# Side-chain swaps in a minibinder against a DUF222 protein

The target was a DUF222 domain-containing protein from Mycobacteriales.

Target sequence: MTGIREALHDRYSQELSTMDRAGYEEMLDQRTAELELQVEQAASAMERTLSSQWLQEHPGQAIGYMEKLGLLQTARQSATEQVLAQLWEGASTSTDEEPAQPRTWTERWDSEEATAPTQEIEDLVTTLWPEEATETRFRVLAGDLLQARDEDGEQLPAGPSDPLATTLRELVEARVAAIAEAVDEK

Starting minibinder: SSPSERKAARLREQVIGIAPHLSTAGLEEAVRVLREMKEEYRDDPIIADTAEYLIQFLIVRLVRRR

The two are predicted to dock like this:
Amino acid sequence: MTGIREALHDRYSQELSTMDRAGYEEMLDQRTAELELQVEQAASAMERTLSSQWLQEHPGQAIGYMEKLGLLQTARQSATEQVLAQLWEGASTSTDEEPAQPRTWTERWDSEEATAPTQEIEDLVTTLWPEEATETRFRVLAGDLLQARDEDGEQLPAGPSDPLATTLRELVEARVAAIAEAVDEK
Amino acid sequence: SSPSERKAARLREQVIGIAPHLSTAGLEEAVRVLREMKEEYRDDPIIADTAEYLIQFLIVRLVRRR
């Protein structure tokens, strides 16, 4: 799904290209925040509507946690499509853009582009680092790192004694510490 | 597999699948739901541990957006 900022860029890049780069980026940031607020408000209303419909279909039952997560996704998706559809009203069709260069695993594993690990990768994490994987954040980040390497066809550690396992463990531990500092956990 | 293991697998599949499609506010709300679930299932380590994994999964992704 295209993000709100990306959609705004697609809509306005030709019409506003006479602005300087910094002014254009600031306008995109401001309008993105405005649309995200609209999406949040619409999603809240949609979630209430979907919850009411669910309760009508399931009399006497409480909405379970899995159902709540599903309604959250549906409400957000519908609200986003609604808001973005208004953006394109009356707009001219733009030409295709060249795709951005893909990030390598070293940049991707700790980015929004990171892919969740497969079960095989998760099992490898616990095999390579059984003590460190008792820390849940380590387990999550290690899985993201090994998944990104595997996607690029890079070698994975053969076992816990592989020097590559030590190198990658240290990368993950550094990131665990950085995230703990960022979320103000001591 | 046990009923707890099947529930945990479904929860995992659902949360991992929806996370790329949620805004920052949506991710924060999903964390709140998972924290409630972890507390309610505190006596079921399979479900509680899965909920904790998914909470950390979402927190990592929230930080990446900052």
């Amino acid at each position: 799904m295209t993000g709100i900022r990306e959609a705004l860029h697609d809509r306005y890049s030709q019409e506003l290209s006479t602005m300087d780069r910094a002014g254009y980026e600031e306008m995109l940031d401001q309008r993105t925040a405005e649309l995200e607020l609209q999406v949040e408000q619409a999603a809240s209303a949609m979630e209430r509507t979907l919850s009411s419909q669910w309760l009508q279909e399931h009399p006497g039952q409480a909405i379970g946690y899995m159902e709540k997560l599903g309604l959250l996704q549906t409400a957000r998706q519908s609200a986003t499509e609604q808001v973005l559809a208004q953006l394109w009203e009356g707009a001219s069709t733009s030409t295709d853009e060249e795709p951005a260069q893909p990030r390598t695993w070293t940049e991707r594993w700790d980015s929004e582009e990171a892919t969740a690990p497969t079960q095989e990768i998760e099992d490898l994490v616990t095999t390579l680092w059984p003590e460190e994987a008792t820390e849940t954040r380590f387990r999550v980040l290690a899985g993201d790192l090994l998944q990104a390497r595997d996607e690029d066809g890079e070698q994975l550690p053969a076992g816990p004694s592989d020097p590559l396992a030590t190198t990658l463990r240290e990368l993950v531990e550094a990131r665990v510490a950085a995230i703990a500092e960022a979320v103000d956990e001591k | 597999s046990s009923p707890s293991e099947r529930k945990a697998a479904r929860l995992r599949e659902q949360v991992i699948g929806i996370a790329p499609h949620l805004s920052t506010a949506g991710l924060e709300e999903a964390v709140r739901v998972l924290r409630e679930m972890k507390e309610e299932y505190r006596d079921d380590p399979i479900i509680a541990d899965t909920a904790e994994y998914l909470i950390q999964f979402l927190i990592v992704r929230l930080v990446r957006r900052r």

Every structure and binding effect here was computed rather than measured, and could be mistaken.

## Q14R/V15T

We first examined Q14R/V15T, in the binder's first helix, and predicted binding was diminished relative to the start. Q14 had hydrogen-bonded to the backbone of target M66. Arginine lay against target M66 and L69 without that bond. T15 gained a hydrogen bond to target Y65, but binder E40 lost its own to the same tyrosine. The exchange may have been a net loss, though neither swap could be blamed alone.

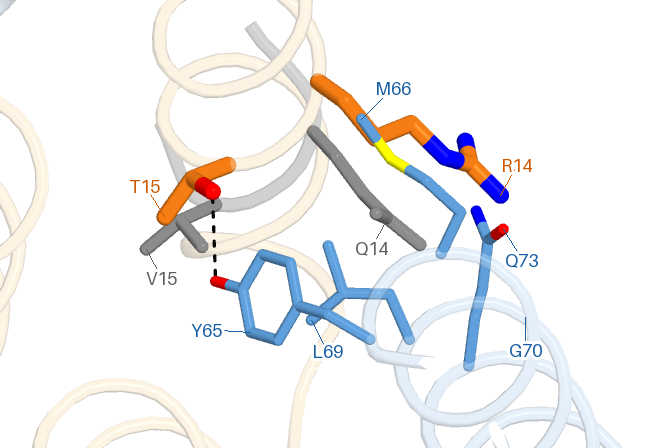
Q14R/V15T near target Y65, M66, L69, G70 and Q73, with old side chains gray, new ones orange and target residues blue. Throughout, dashed lines are the polar contacts of just the one model drawn; some don't hold up in repeat predictions, and the text doesn't count them.

## R6E

For R6E, the outcome was a binder predicted to be on par with the start. Neither side chain at this first-helix position held a lasting contact with the target, which probably explained why reversing the charge mattered so little. The starting design stayed.

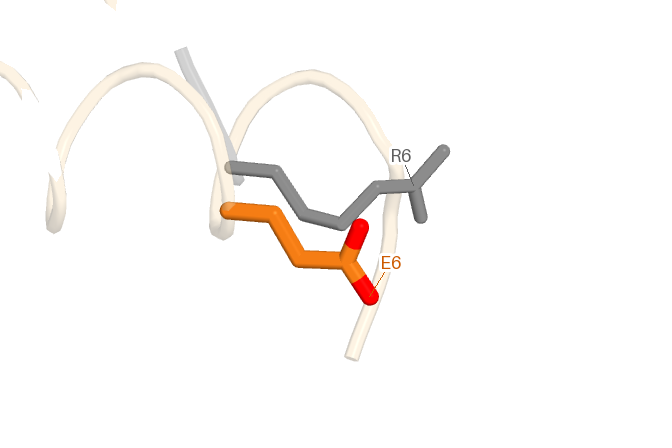
R6E, with no target residue close enough to draw.

## M37E

We checked M37E in silico, and it looked like an upgrade. In the binder's second helix, M37 had rested against target Y65, whereas glutamate found no steady partner. The pose shifted, and binder Q14 and I18 let go of target M66 and L69. Those losses did not explain the gain, but this became the best design so far.

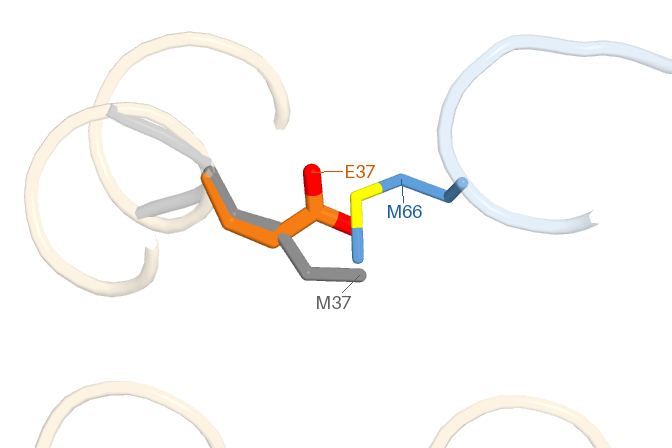
M37E near target M66, with the old binder overlaid on the new pose.

## I16V

Under I16V, the interface was predicted to become weaker than in the M37E design. Both side chains only grazed target A116 from the binder's first helix, so the contacts offered little explanation. The missing methyl group might have mattered to the binder's own packing.

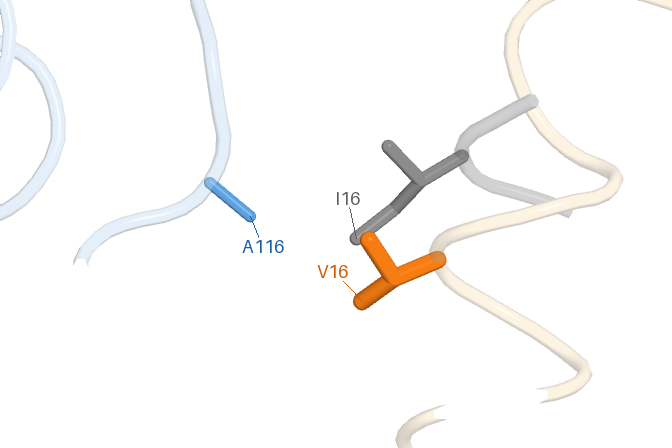
I16V beside target A116.

## R64L/R65W

Next we examined R64L/R65W, at the end of the binder's third helix. Predicted binding was greatly diminished. R64 had made salt bridges with target D110 and D144 and a hydrogen bond to the backbone of target W109. Leucine still touched target D110 and S111 but could make none of those bonds. Tryptophan kept R65's contact with target E112, and the pose shifted. Two greasy side chains plausibly suited this acidic patch poorly, although their effects were not separated.

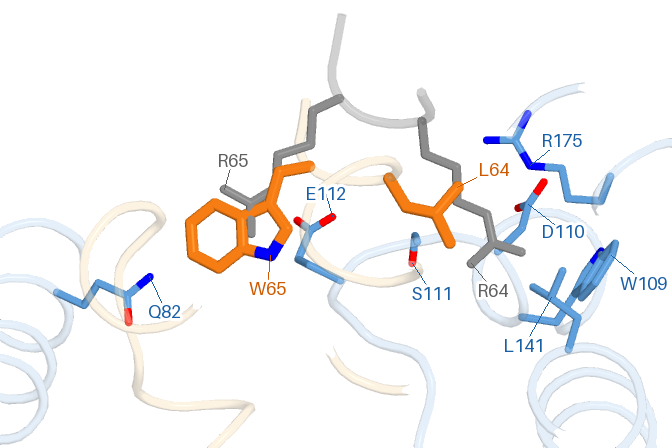
R64L/R65W among target Q82, W109, D110, S111, E112, L141 and R175.

## E29R

With E29R, the outcome was a binder expected to be far looser than the best design so far. E29, in the binder's second helix, had no stable target contact at this stage, yet with arginine the binder could not be placed reliably. The charge reversal may have disturbed the fold or its approach to the target, but no lost contact accounted for it.

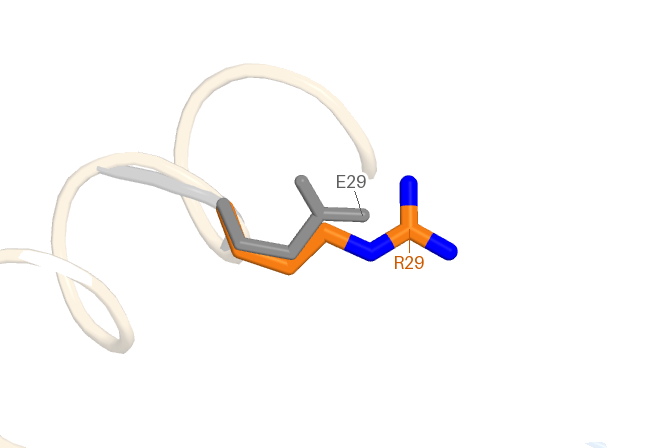
E29R overlaid on the earlier design's pose, with no target residue near enough to draw.

## T24D/Q56D

Checked computationally, T24D/Q56D looked like a step up. Binder position 24, in the second helix, had no persistent target contact before or after. In the third helix, Q56 had leaned on target T136 and R137 and hydrogen-bonded to the latter. Aspartate stayed against both, forming a salt bridge with R137 and hydrogen bonds to T136 and the R137 backbone. The pose shifted, and binder Y53 reached target R139.

A short carboxylate seemed well matched to this cluster of hydrogen-bond donors and positive charge, though the gain belonged to the pair. Both swaps were carried forward with M37E.

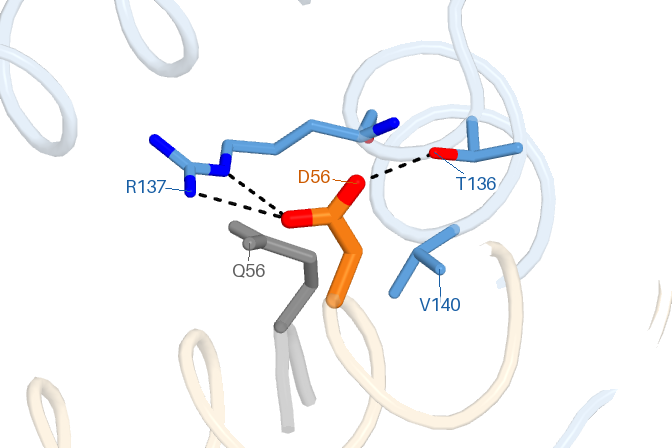
Q56D beside target T136, R137 and V140.

## E29D/D49N

Under E29D/D49N, the modelled interface became weaker. In the new best design, binder E29 had hydrogen-bonded to target Y65 and touched target L69, and the shorter aspartate held neither. In the third helix, D49 had formed a salt bridge with target R139, which neutral asparagine merely brushed. The pose moved, and binder Y53 left target T136. Lost reach, lost charge or both could have been responsible.

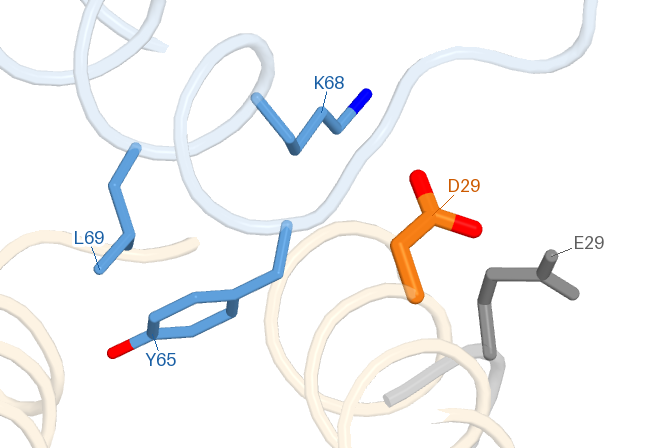
E29D near target Y65, K68 and L69.

## D56L

We then examined D56L, and computed binding was sharply diminished. Leucine still sat against target T136 and R137, but the aspartate's hydrogen bonds and salt bridge were gone. New contacts elsewhere, including a salt bridge from binder E28 to target K186, did not compensate. This single swap suggested that filling the site was not enough without polar bonding.

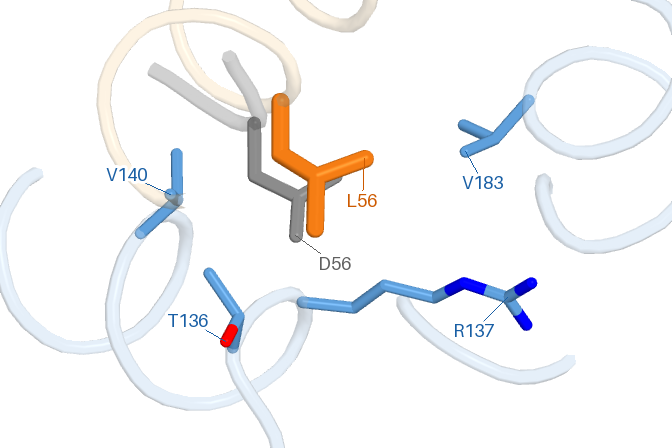
D56L beside target T136, R137, V140 and V183.

## R10L/R64K

For R10L/R64K, the prediction was a looser binder than the best design so far. Binder position 10, in the first helix, had no steady target partner either way. Lysine at 64 retained the bonds to target D144 and the W109 backbone and also touched target E112, but lost the salt bridge to target D110. Its single amine may have fitted less well than arginine's forked tip, or the cost may have come from R10L.

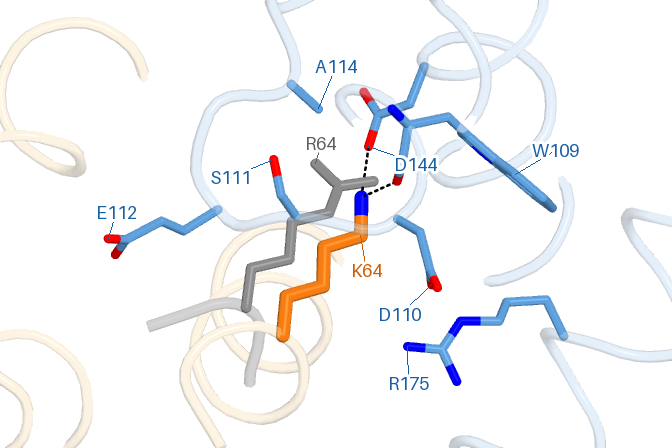
R64K among target W109, D110, S111, E112, A114, D144 and R175.

## R64N

We checked R64N in silico, and it looked like an improvement. Asparagine gave up arginine's salt bridges and its bond to target W109, yet stayed against target D110 and S111. It hydrogen-bonded instead to the target's S111 backbone and R175, while binder V63 gained contact with target A182.

Positive charge was evidently dispensable here. An amide can both donate and accept hydrogen bonds, which may have suited a site containing an arginine as well as acids. R64N joined the best design so far.

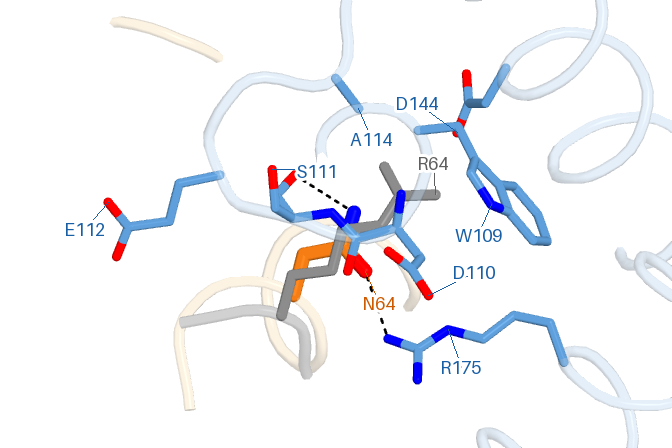
R64N among target W109, D110, S111, E112, A114, D144 and R175.

## R61P

Under R61P, the interface was predicted to become much weaker. Binder R61 had formed a salt bridge with target D144, and with proline no dependable pose emerged. Proline removed the charge and also lacked the backbone NH that a helix relies on, so it may have distorted the third helix too.

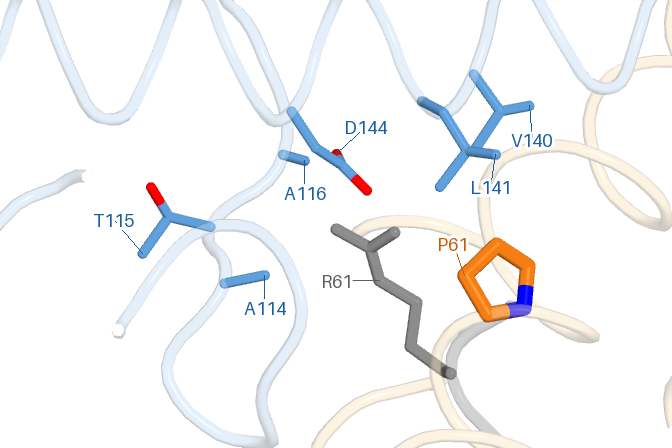
R61P overlaid on the earlier design's pose, near target A114, T115, A116, V140, L141 and D144.

## E13Q

When we examined E13Q, predicted binding was essentially unaffected. Neither the acid nor the amide engaged the target steadily from this first-helix position. Binder H21 picked up contacts with target Q73 and Q77 to no evident benefit, and the swap was not kept.

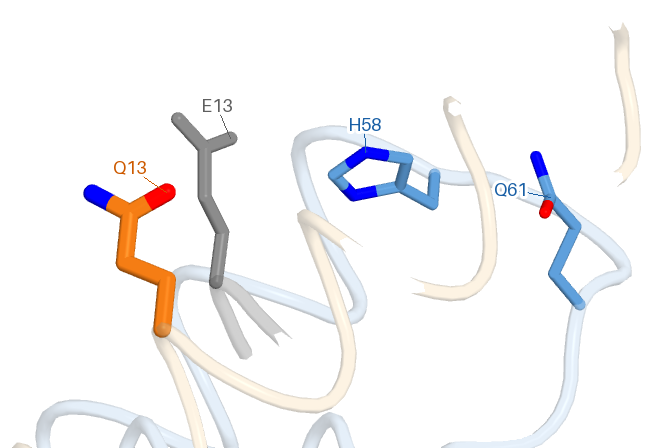
E13Q near target H58 and Q61.

## H21L/V60Y

For H21L/V60Y, the computed outcome was a far looser binder than the best design so far. H21, in the binder's first helix, had only skimmed target T74, while V60, in the third, had nestled against target V140 and L141. The new design could not be positioned with confidence. Tyrosine may have been too bulky for that hydrophobic spot, though H21L could also have contributed.

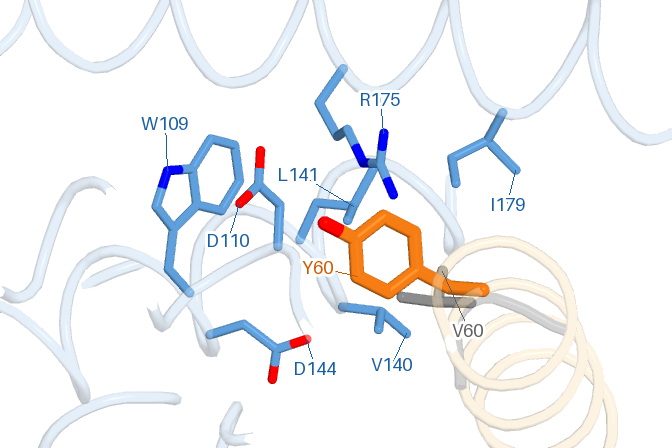
V60Y overlaid on the earlier design's pose, among target W109, D110, V140, L141, D144, R175 and I179.

## Q14T/A30L

Checked in silico, Q14T/A30L looked like a wash. Q14 and A30, in the binder's first and second helices, had made only glancing contact with target W54 and M66, respectively. In a different pose, T14 hydrogen-bonded to target R11 and lay against target Y12 and E15, while L30 met target L16. This other surface brought no predicted advantage, and the pair was dropped.

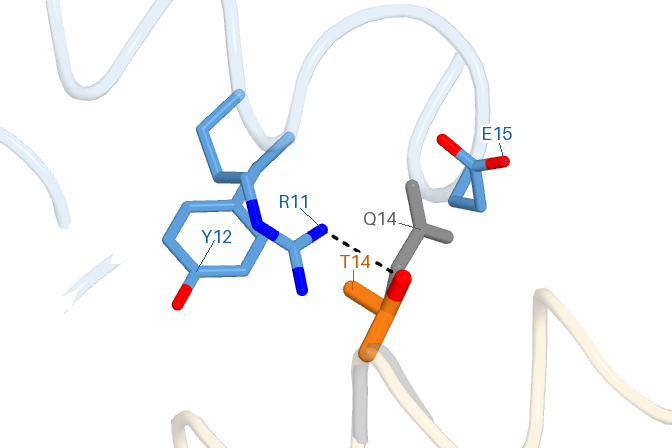
Q14T near target R11, Y12 and E15, with the old binder overlaid on the new pose.

## T24D/M37E/Q56D/R64N

The best design overall carried T24D/M37E/Q56D/R64N. It was predicted to bind far better than the start, with a confidently modelled interface.

Final sequence: SSPSERKAARLREQVIGIAPHLSDAGLEEAVRVLREEKEEYRDDPIIADTAEYLIDFLIVRLVNRR

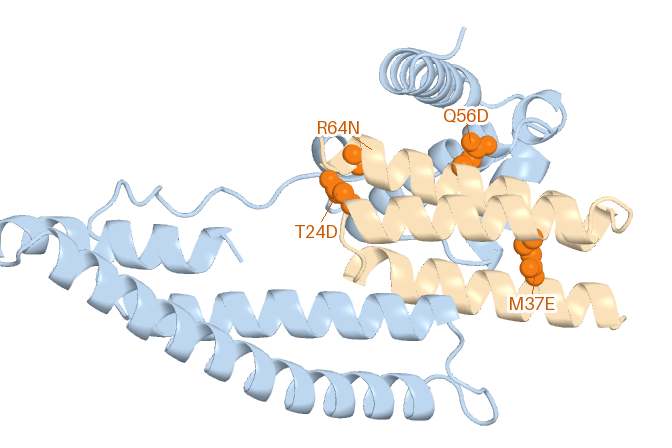
The whole final complex, with the target pale blue, the binder pale orange and the side chains that differ from the start as orange spheres.

## What the predictions favored

The predictions favored an interface carried by the binder's third helix. Its hydrophobic center placed aromatic Y53 and F57 and compact V60 around target V140, with V63 against target I179 and A182. Complementary charges surrounded it: binder D49 met target R139, D56 met target R137, and R61 met target D144. From the other helices, R12 paired with target E122 and V33 touched target M66.

Short polar side chains did best at two binder positions, aspartate at 56 and asparagine at 64, each bonding to both backbone and side chains of the target. The predictions also favored isoleucine at 16 and glutamate at 29 and 37, for reasons the contacts did not fully reveal.

They argued against leucine at 56, proline at 61 and arginine at 29. Less certainly, because those swaps came in pairs, they also disfavored a bulky ring at 60, loss of the charge at 49, and hydrophobic residues at 64 and 65 against the target's acidic loop.